Q: What is the target?

A: It is an ABC transporter ATP-binding protein from Staphylococcus, possibly just one domain of it.

Q: The target sequence is: MNVAVNAKNVSLKLNNKYIVSNLSFEIPKGSITLIKGDNGIGKSVTLKLIAQLIRPTKGKIQTNGRIAYAPDKFPNNLKIKVHTFLETIQNLNNNYDHNWKYYSKSFNLSSFEKDKLNQISKGTLQKINIIQALLSNGEILIFDEPFNGLDKKTESNFIS

The starting design, an 88-residue minibinder, is: MKTIKERFKEFLKEYYGFDPDEDPYDPDPEDALSGLQVFVVVLLFFKQNGKNYEEMEKFLRKESGDAFDALLYFLKFHEEVVKRTLEQ

Backbone model:
Amino acid sequence: MNVAVNAKNVSLKLNNKYIVSNLSFEIPKGSITLIKGDNGIGKSVTLKLIAQLIRPTKGKIQTNGRIAYAPDKFPNNLKIKVHTFLETIQNLNNNYDHNWKYYSKSFNLSSFEKDKLNQISKGTLQKINIIQALLSNGEILIFDEPFNGLDKKTESNFIS
Amino acid sequence: MKTIKERFKEFLKEYYGFDPDEDPYDPDPEDALSGLQVFVVVLLFFKQNGKNYEEMEKFLRKESGDAFDALLYFLKFHEEVVKRTLEQ
């Protein structure tokens, strides 16, 4: 039995309104799971619950491994250089397979390392968002709409 | 002109979708890598506003709520790295 996430009767109340109610599911390791919803708020909240950023009001979520998360919005108003951002994540996380320069080179970002996060393209910023999740070296990777648009091939190559 | 407090709360609402005064933000700094990722973004927000460790700690300590308590735990847990980051 190879379960990455097990949620049982999970509810979350924000601002006196239940955003998610009585949600139960399992996510197997090595699978791609689509969470459907017409508005993004229920999906984004569910992903944050799975990522252990917020605690449910009712129910339990259990995960089988450490979780790294790439949100659908990455801060684009930080006047911080790309390399400073990646170095800071690396310096706060002692358990990484490759240093940040390995990922920067792999994603063709070497020329952007000295640019500030608020002055690079949205596409480049999404690459950095993916890299920061990879650099955290979690056993489970969660991406919230990281490949918006037509890059479905890249999206399907990531393991949850 | 908005205060640093107003800009910080807007920042959290915009990028993480929670109100730091009301929402149940509670990542464990030892266990939750996603909490560390959020903390890095918060840390760099204070760095770009020219704050040192003591100023950041004082700001977070003056506030009430689960999110501020969690950020204070991360701040203390990673004190040496945080101080170096803010001083550079």

Where do they meet?

A: All structures and binding outcomes here come from computational prediction, not measurement. The binder's second helix lies on a largely hydrophobic target surface that includes Pro75, Ile80, Phe85 and Leu92. Its first helix reaches the target loop around Pro75, the connecting loop runs along target Leu53 and Arg55, and its fourth helix meets target Asn91 and Leu92. Each mutant is made from and compared with the reference, the best design so far.

Q: How does E22S+Q48W fare?

A: It ranks far worse, with no reliable bound arrangement. Binder Glu22, in the loop, only grazes target Asn15, while Gln48 in helix 2 rests against target Leu78 and Ile80 and hydrogen-bonds to the Lys79 backbone. Tryptophan may be too bulky there, but neither mutation is isolated.

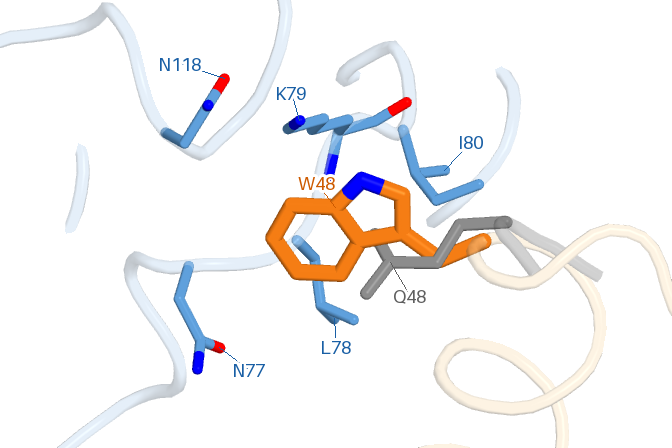
Q48W overlaid on the reference pose, with the old side chain gray, the new one orange, and target residues including Leu78, Lys79 and Ile80 blue. Dashes in these pictures mark polar contacts in a single prediction; some don't hold up in repeat predictions, and the text doesn't count them.

Q: What about P24W+Q48E?

A: Predicted affinity decreases. Binder Pro24 shares a backbone hydrogen bond with target Arg55, whereas Trp24 finds no stable contact, and nearby Asp26 loses its backbone bond to target Leu53. Binder Glu48 still bonds to target Lys79 but leaves Leu78 and Ile80. Either change could be responsible.

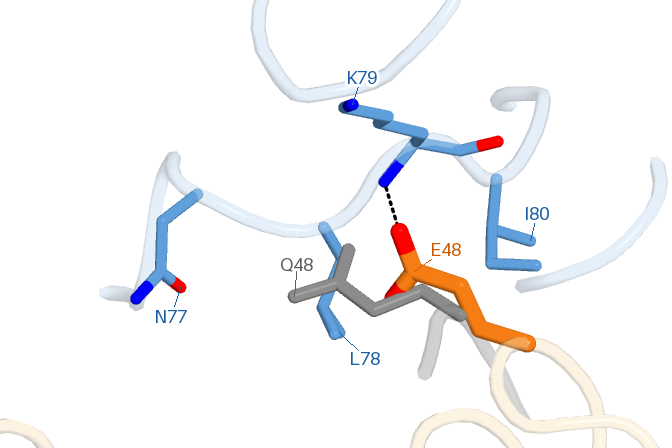
Q48E beside target Leu78, Lys79 and Ile80.

Q: And Y15Q+F18L?

A: This pair is predicted to boost binding and becomes the reference. In binder helix 1, Tyr15 contacts the target from Lys73 to Asn77, while Gln15 keeps only Pro75. In the binder loop, Leu18 reaches target Lys48, where Phe18 had no lasting partner. Leucine may suit the lysine's hydrocarbon stem, but with the salt bridge from binder Asp26 to target Arg55 also gone, the contacts don't fully explain the gain.

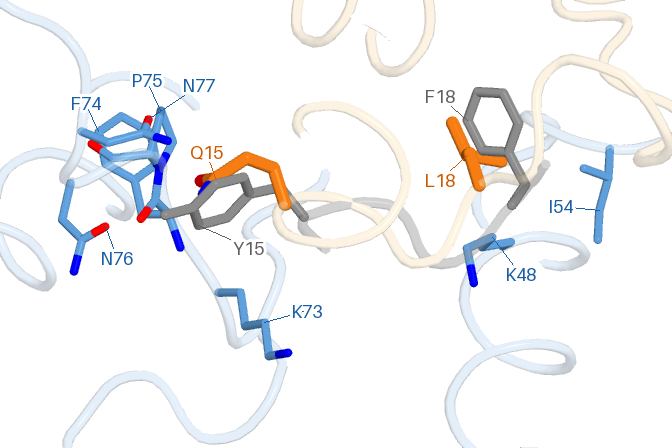
Y15Q+F18L with target Lys48 and the stretch from Lys73 to Asn77.

Q: What does D26H+V38E do?

A: Predicted affinity drops sharply, and the binder's placement becomes uncertain. In the reference, binder loop residue Asp26 bonds to the backbone of target Leu53 and leans on Arg55, while Val38 in helix 2 touches that same leucine. Both mutations could disturb this patch.

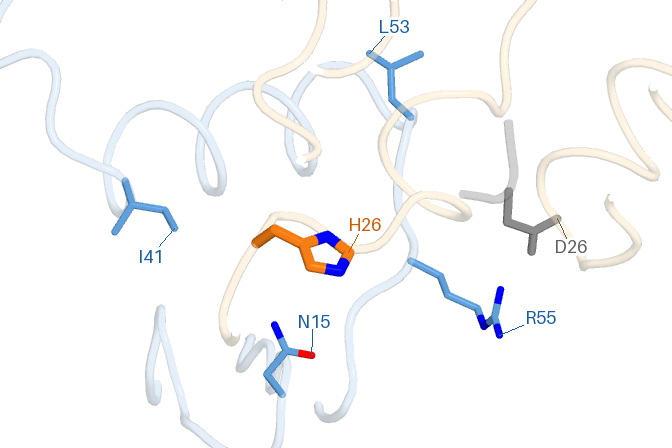
D26H overlaid on the reference pose near target Leu53 and Arg55.

Q: And V38E alone?

A: It also ranks far worse, with no dependable pose. Binder Val38 offers target Leu53 a small nonpolar partner, and glutamate probably brings a charge where it is poorly solvated. This mutation suffices for a large loss, leaving the effect of D26H unknown.

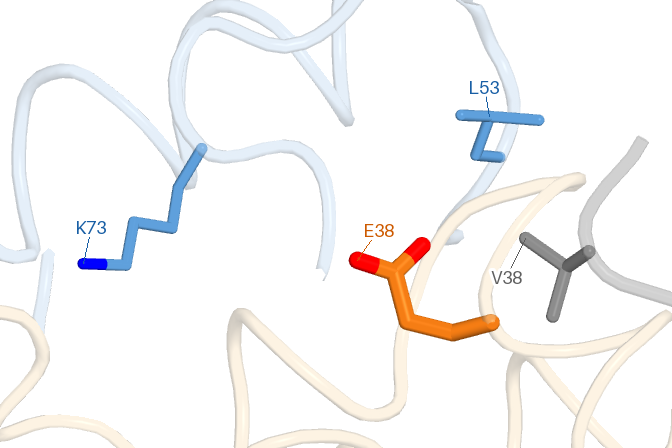
V38E with target Leu53 and Lys73.

Q: How about S34D+F45L, both in helix 2?

A: They are predicted to diminish binding greatly, and no clear complex emerges. Binder Ser34 fits against target Ala51 and Leu53 and bonds to the Ala51 and Ile67 backbones, whereas Phe45 only brushes target Leu78. A larger, charged aspartate in that close fit is the likelier cause, though unproven.

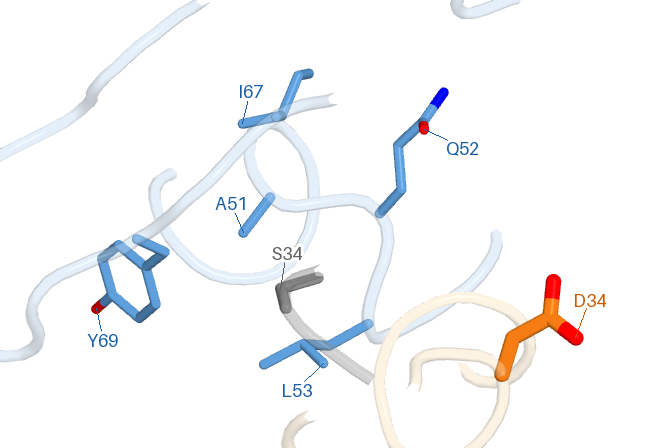
S34D overlaid on the reference pose among target Ala51, Leu53 and Ile67.

Q: What happens with D31K+L44V?

A: The mutant ranks far worse and cannot be placed reliably. Binder loop residue Asp31 skims target Arg66 and Ile67, and Leu44 in helix 2 nestles against target Ile80 and Phe85. Lysine might repel the arginine, and valine may be too short to reach the hydrophobic pair.

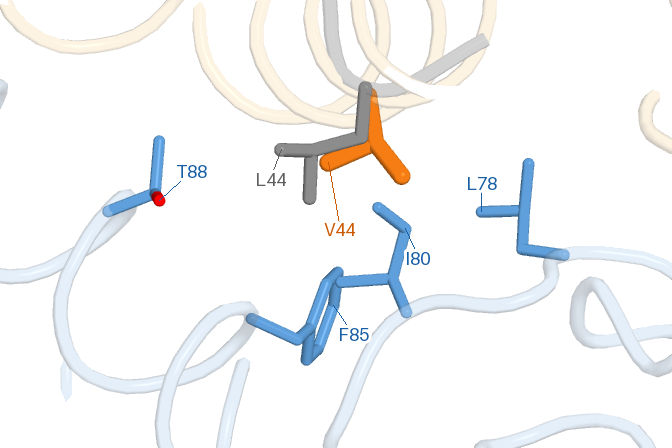
L44V overlaid on the reference pose near target Ile80 and Phe85.

Q: What of Y16M?

A: Predicted affinity increases, and the mutation is carried forward. Binder Tyr16, in helix 1, bonds through its backbone to target Lys48. Met16 instead lies against target Pro75, and binder Phe11 regains contact with that proline. Flexible, nonpolar methionine seems to fit the ring well enough to outweigh a lost hydrogen bond between binder Gln37 and target Gln132.

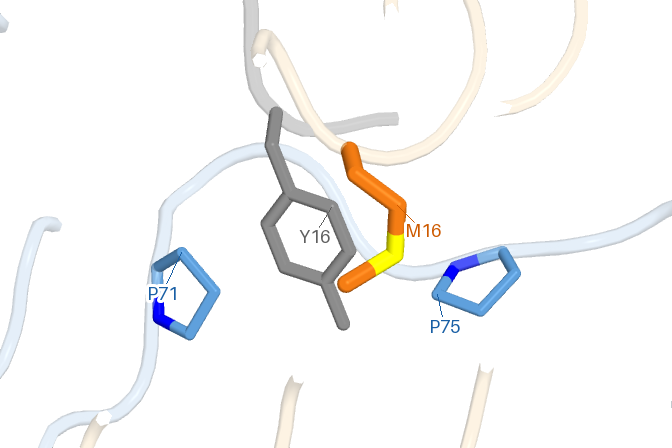
Y16M beside target Pro71 and Pro75.

Q: And L33M?

A: Predicted affinity is essentially unchanged, so the reference stays. In binder helix 2, Leu33 touches target Arg66 and Ser136. Met33 keeps both and adds target Asn93 and a backbone bond to Ile67. Either nonpolar chain appears adequate, and extra contacts need not mean a better design.

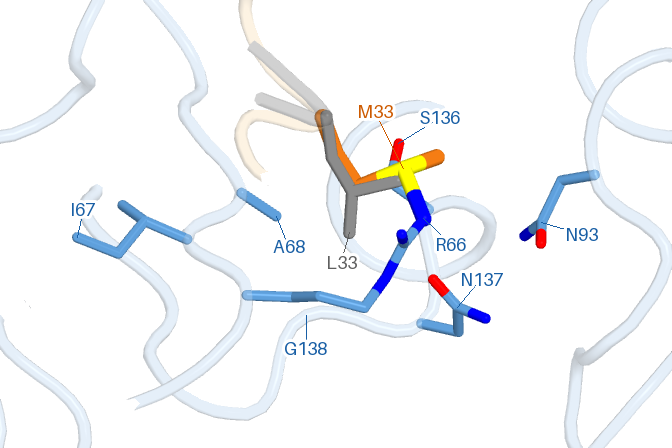
L33M among target Arg66, Ile67, Asn93 and Ser136.

Q: How does E14N+V41T compare?

A: It ranks far worse. Binder position 14, in helix 1, hardly meets target Lys73 in either form. In helix 2, Thr41 retains valine's contact with target Pro75 and adds Phe85, while binder Pro24 loses its hold on target Arg55. A hydroxyl among nonpolar groups is a plausible cost, though it isn't isolated.

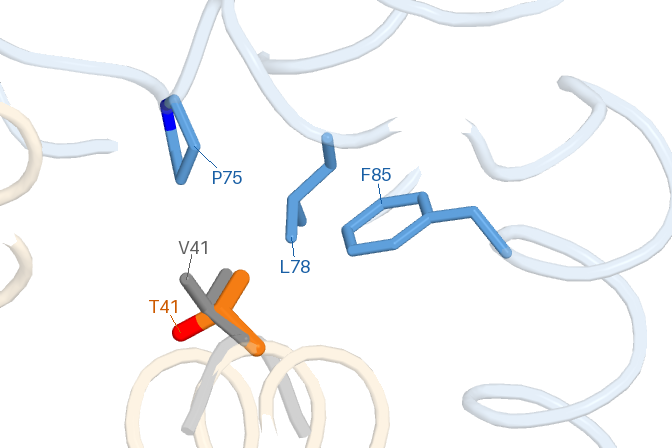
V41T with target Pro75, Leu78 and Phe85.

Q: What does Y25P do?

A: It is predicted to diminish binding severely, leaving no trustworthy pose. Binder Tyr25 lies against target Leu53, between two loop residues that make backbone bonds to the target. Proline removes the aromatic ring and restricts the backbone, which may distort that stretch.

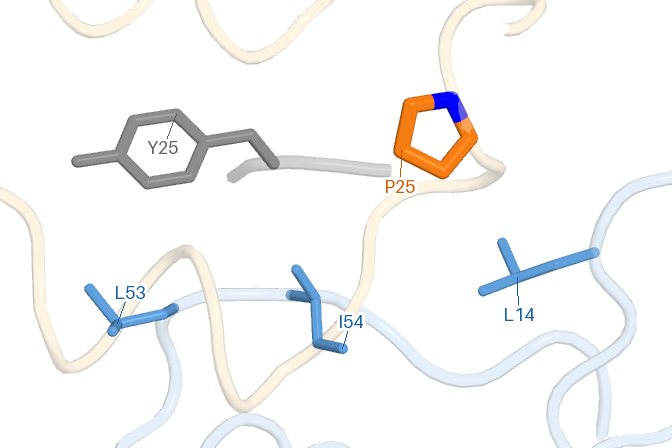
Y25P overlaid on the reference pose near target Leu14, Leu53 and Ile54.

Q: And K13A+H78N?

A: Predicted affinity decreases steeply. Binder position 13, in helix 1, stays at the fringe of target Lys73, and Asn78 in helix 4 touches target Leu92 as histidine did. The losses lie elsewhere: binder Phe11, Gly17 and Ser34 lose contacts with target Asn77, Lys48 and Tyr69, respectively. The local contacts don't explain this result.

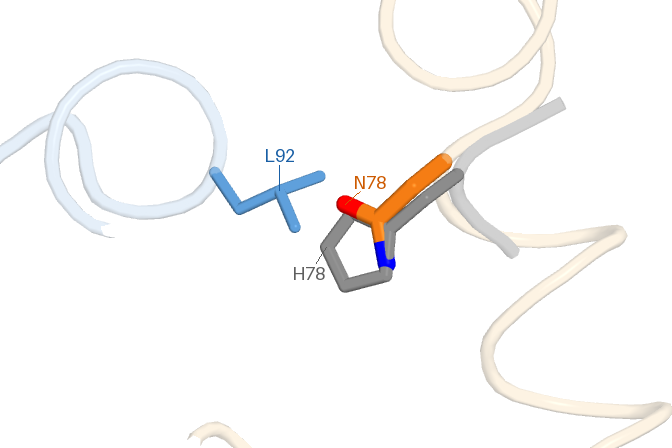
H78N beside target Leu92.

Q: What about G17L+V81I?

A: It ranks far worse, without a well-defined complex. Binder Gly17 bonds through its backbone to target Lys48, and Val81 in helix 4 rests on target Asn91 and Leu92. Glycine may permit a loop shape that leucine resists, although the bulkier isoleucine could also contribute.

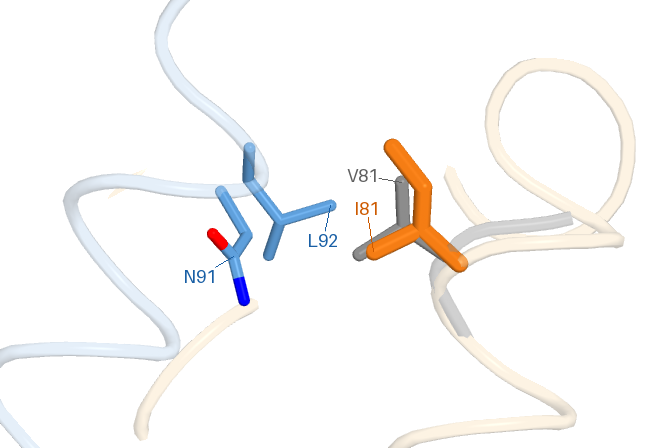
V81I overlaid on the reference pose beside target Asn91 and Leu92.

Q: How does L44Q fare?

A: Predicted affinity falls a long way, and the binder has no convincing position. A polar amide replaces binder Leu44 against target Ile80 and Phe85. Since nothing else is mutated, this suggests that the patch needs a hydrophobic partner.

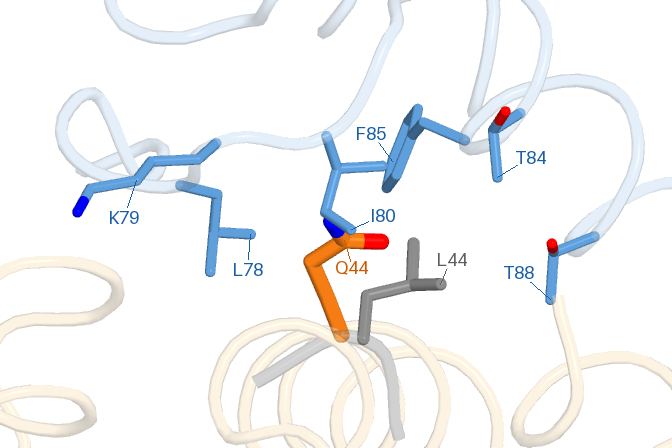
L44Q overlaid on the reference pose near target Ile80 and Phe85.

Q: And Q37R+L43F, in helix 2?

A: They are predicted to diminish binding heavily, with the pose unresolved. Binder Gln37 sits against target Pro71 and Gln132, while Leu43 scarcely reaches target Thr88 and Leu92. Arginine's length and charge may not fit, but the added ring cannot be ruled out.

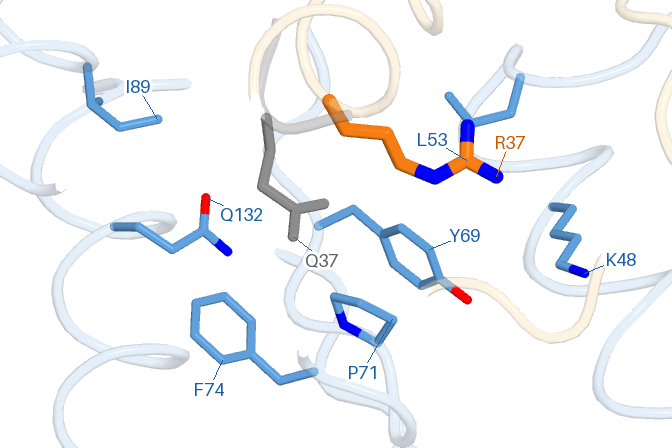
Q37R overlaid on the reference pose among target Tyr69, Pro71 and Gln132.

Q: What happens with Q48I?

A: It ranks about level and is not kept. Binder Ile48 preserves glutamine's contacts with target Leu78 and Ile80, trading the hydrogen bond to Lys79 for packing. That bond therefore seems replaceable.

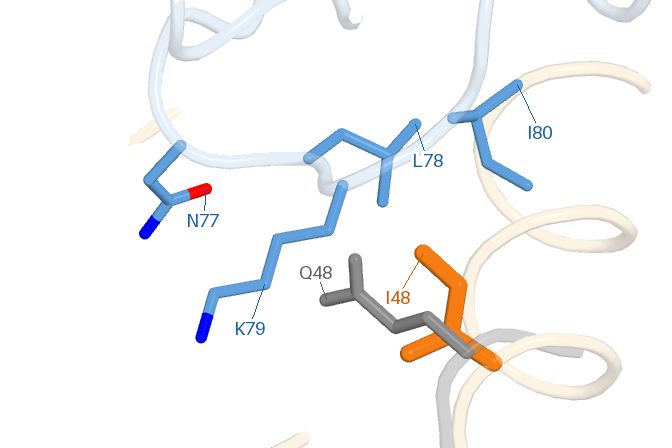
Q48I beside target Leu78, Lys79 and Ile80.

Q: What about A32N+V81E?

A: Predicted affinity increases, making this the reference. Binder loop residue Ala32 merely grazes target Gln52, whereas Asn32 hydrogen-bonds to the target backbone at Ala51 and Gln52. Binder Glu81 keeps valine's contacts with target Asn91 and Leu92 and adds a hydrogen bond to Asn91. Meanwhile, binder Ser34 shifts its side-chain bond from target Ala51 to Ile67. Both new polar groups find partners, so either or both may help.

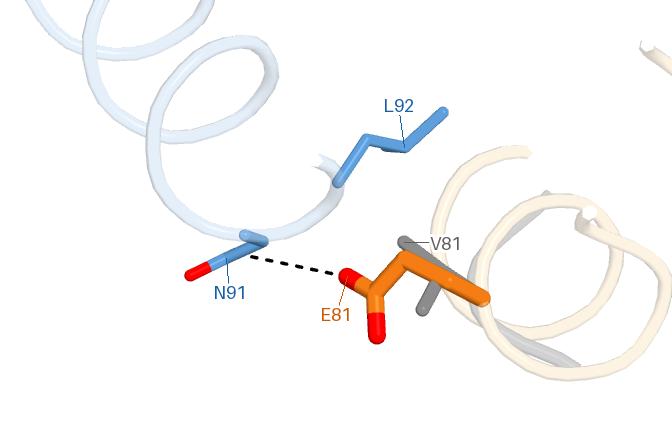
V81E beside target Asn91 and Leu92.

Q: Which design is best overall?

A: The one carrying Y15Q+Y16M+F18L+A32N+V81E, which ranks far better than the start and has a confidently predicted interface. Its sequence is: MKTIKERFKEFLKEQMGLDPDEDPYDPDPEDNLSGLQVFVVVLLFFKQNGKNYEEMEKFLRKESGDAFDALLYFLKFHEEEVKRTLEQ

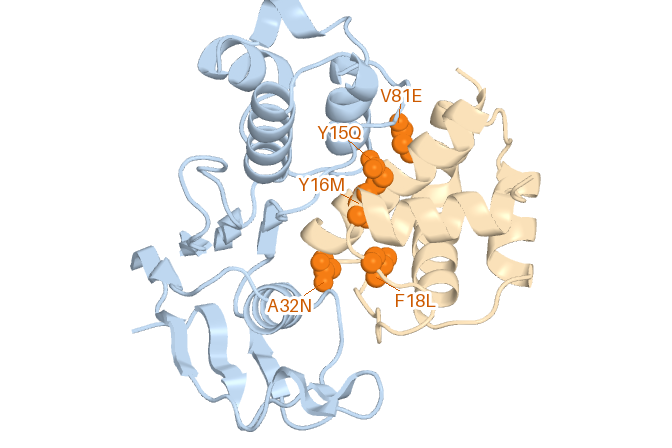
The final complex, with the target pale blue, the binder pale orange and side chains that differ from the start as orange spheres.

Q: What does this target want from a binder?

A: The predictions favor a nonpolar face on helix 2, with binder Leu36, Phe39, Val40, Val41 and Leu44 covering target Pro75, Ile80, Phe85, Ile89 and Leu92, helped by methionine at binder position 16. They also favor a loop, binder Pro24 to Asp26, whose backbone pairs with target Leu53 and Arg55.

Around that core, they favor polar side chains with hydrogen-bond partners. In the final design, binder Gln15 reaches target Asn76 and Asn77, Asn32 and Ser34 reach the target backbone, and Glu81 reaches target Asn91. Binder position 33 tolerates methionine, and 48 tolerates isoleucine.

The clearest things to avoid in the binder are glutamate at 38, glutamine at 44 and proline at 25. Paired mutations also caution, less certainly, against charge at 34 or 37, a hydroxyl at 41, and replacing Gly17 or His78.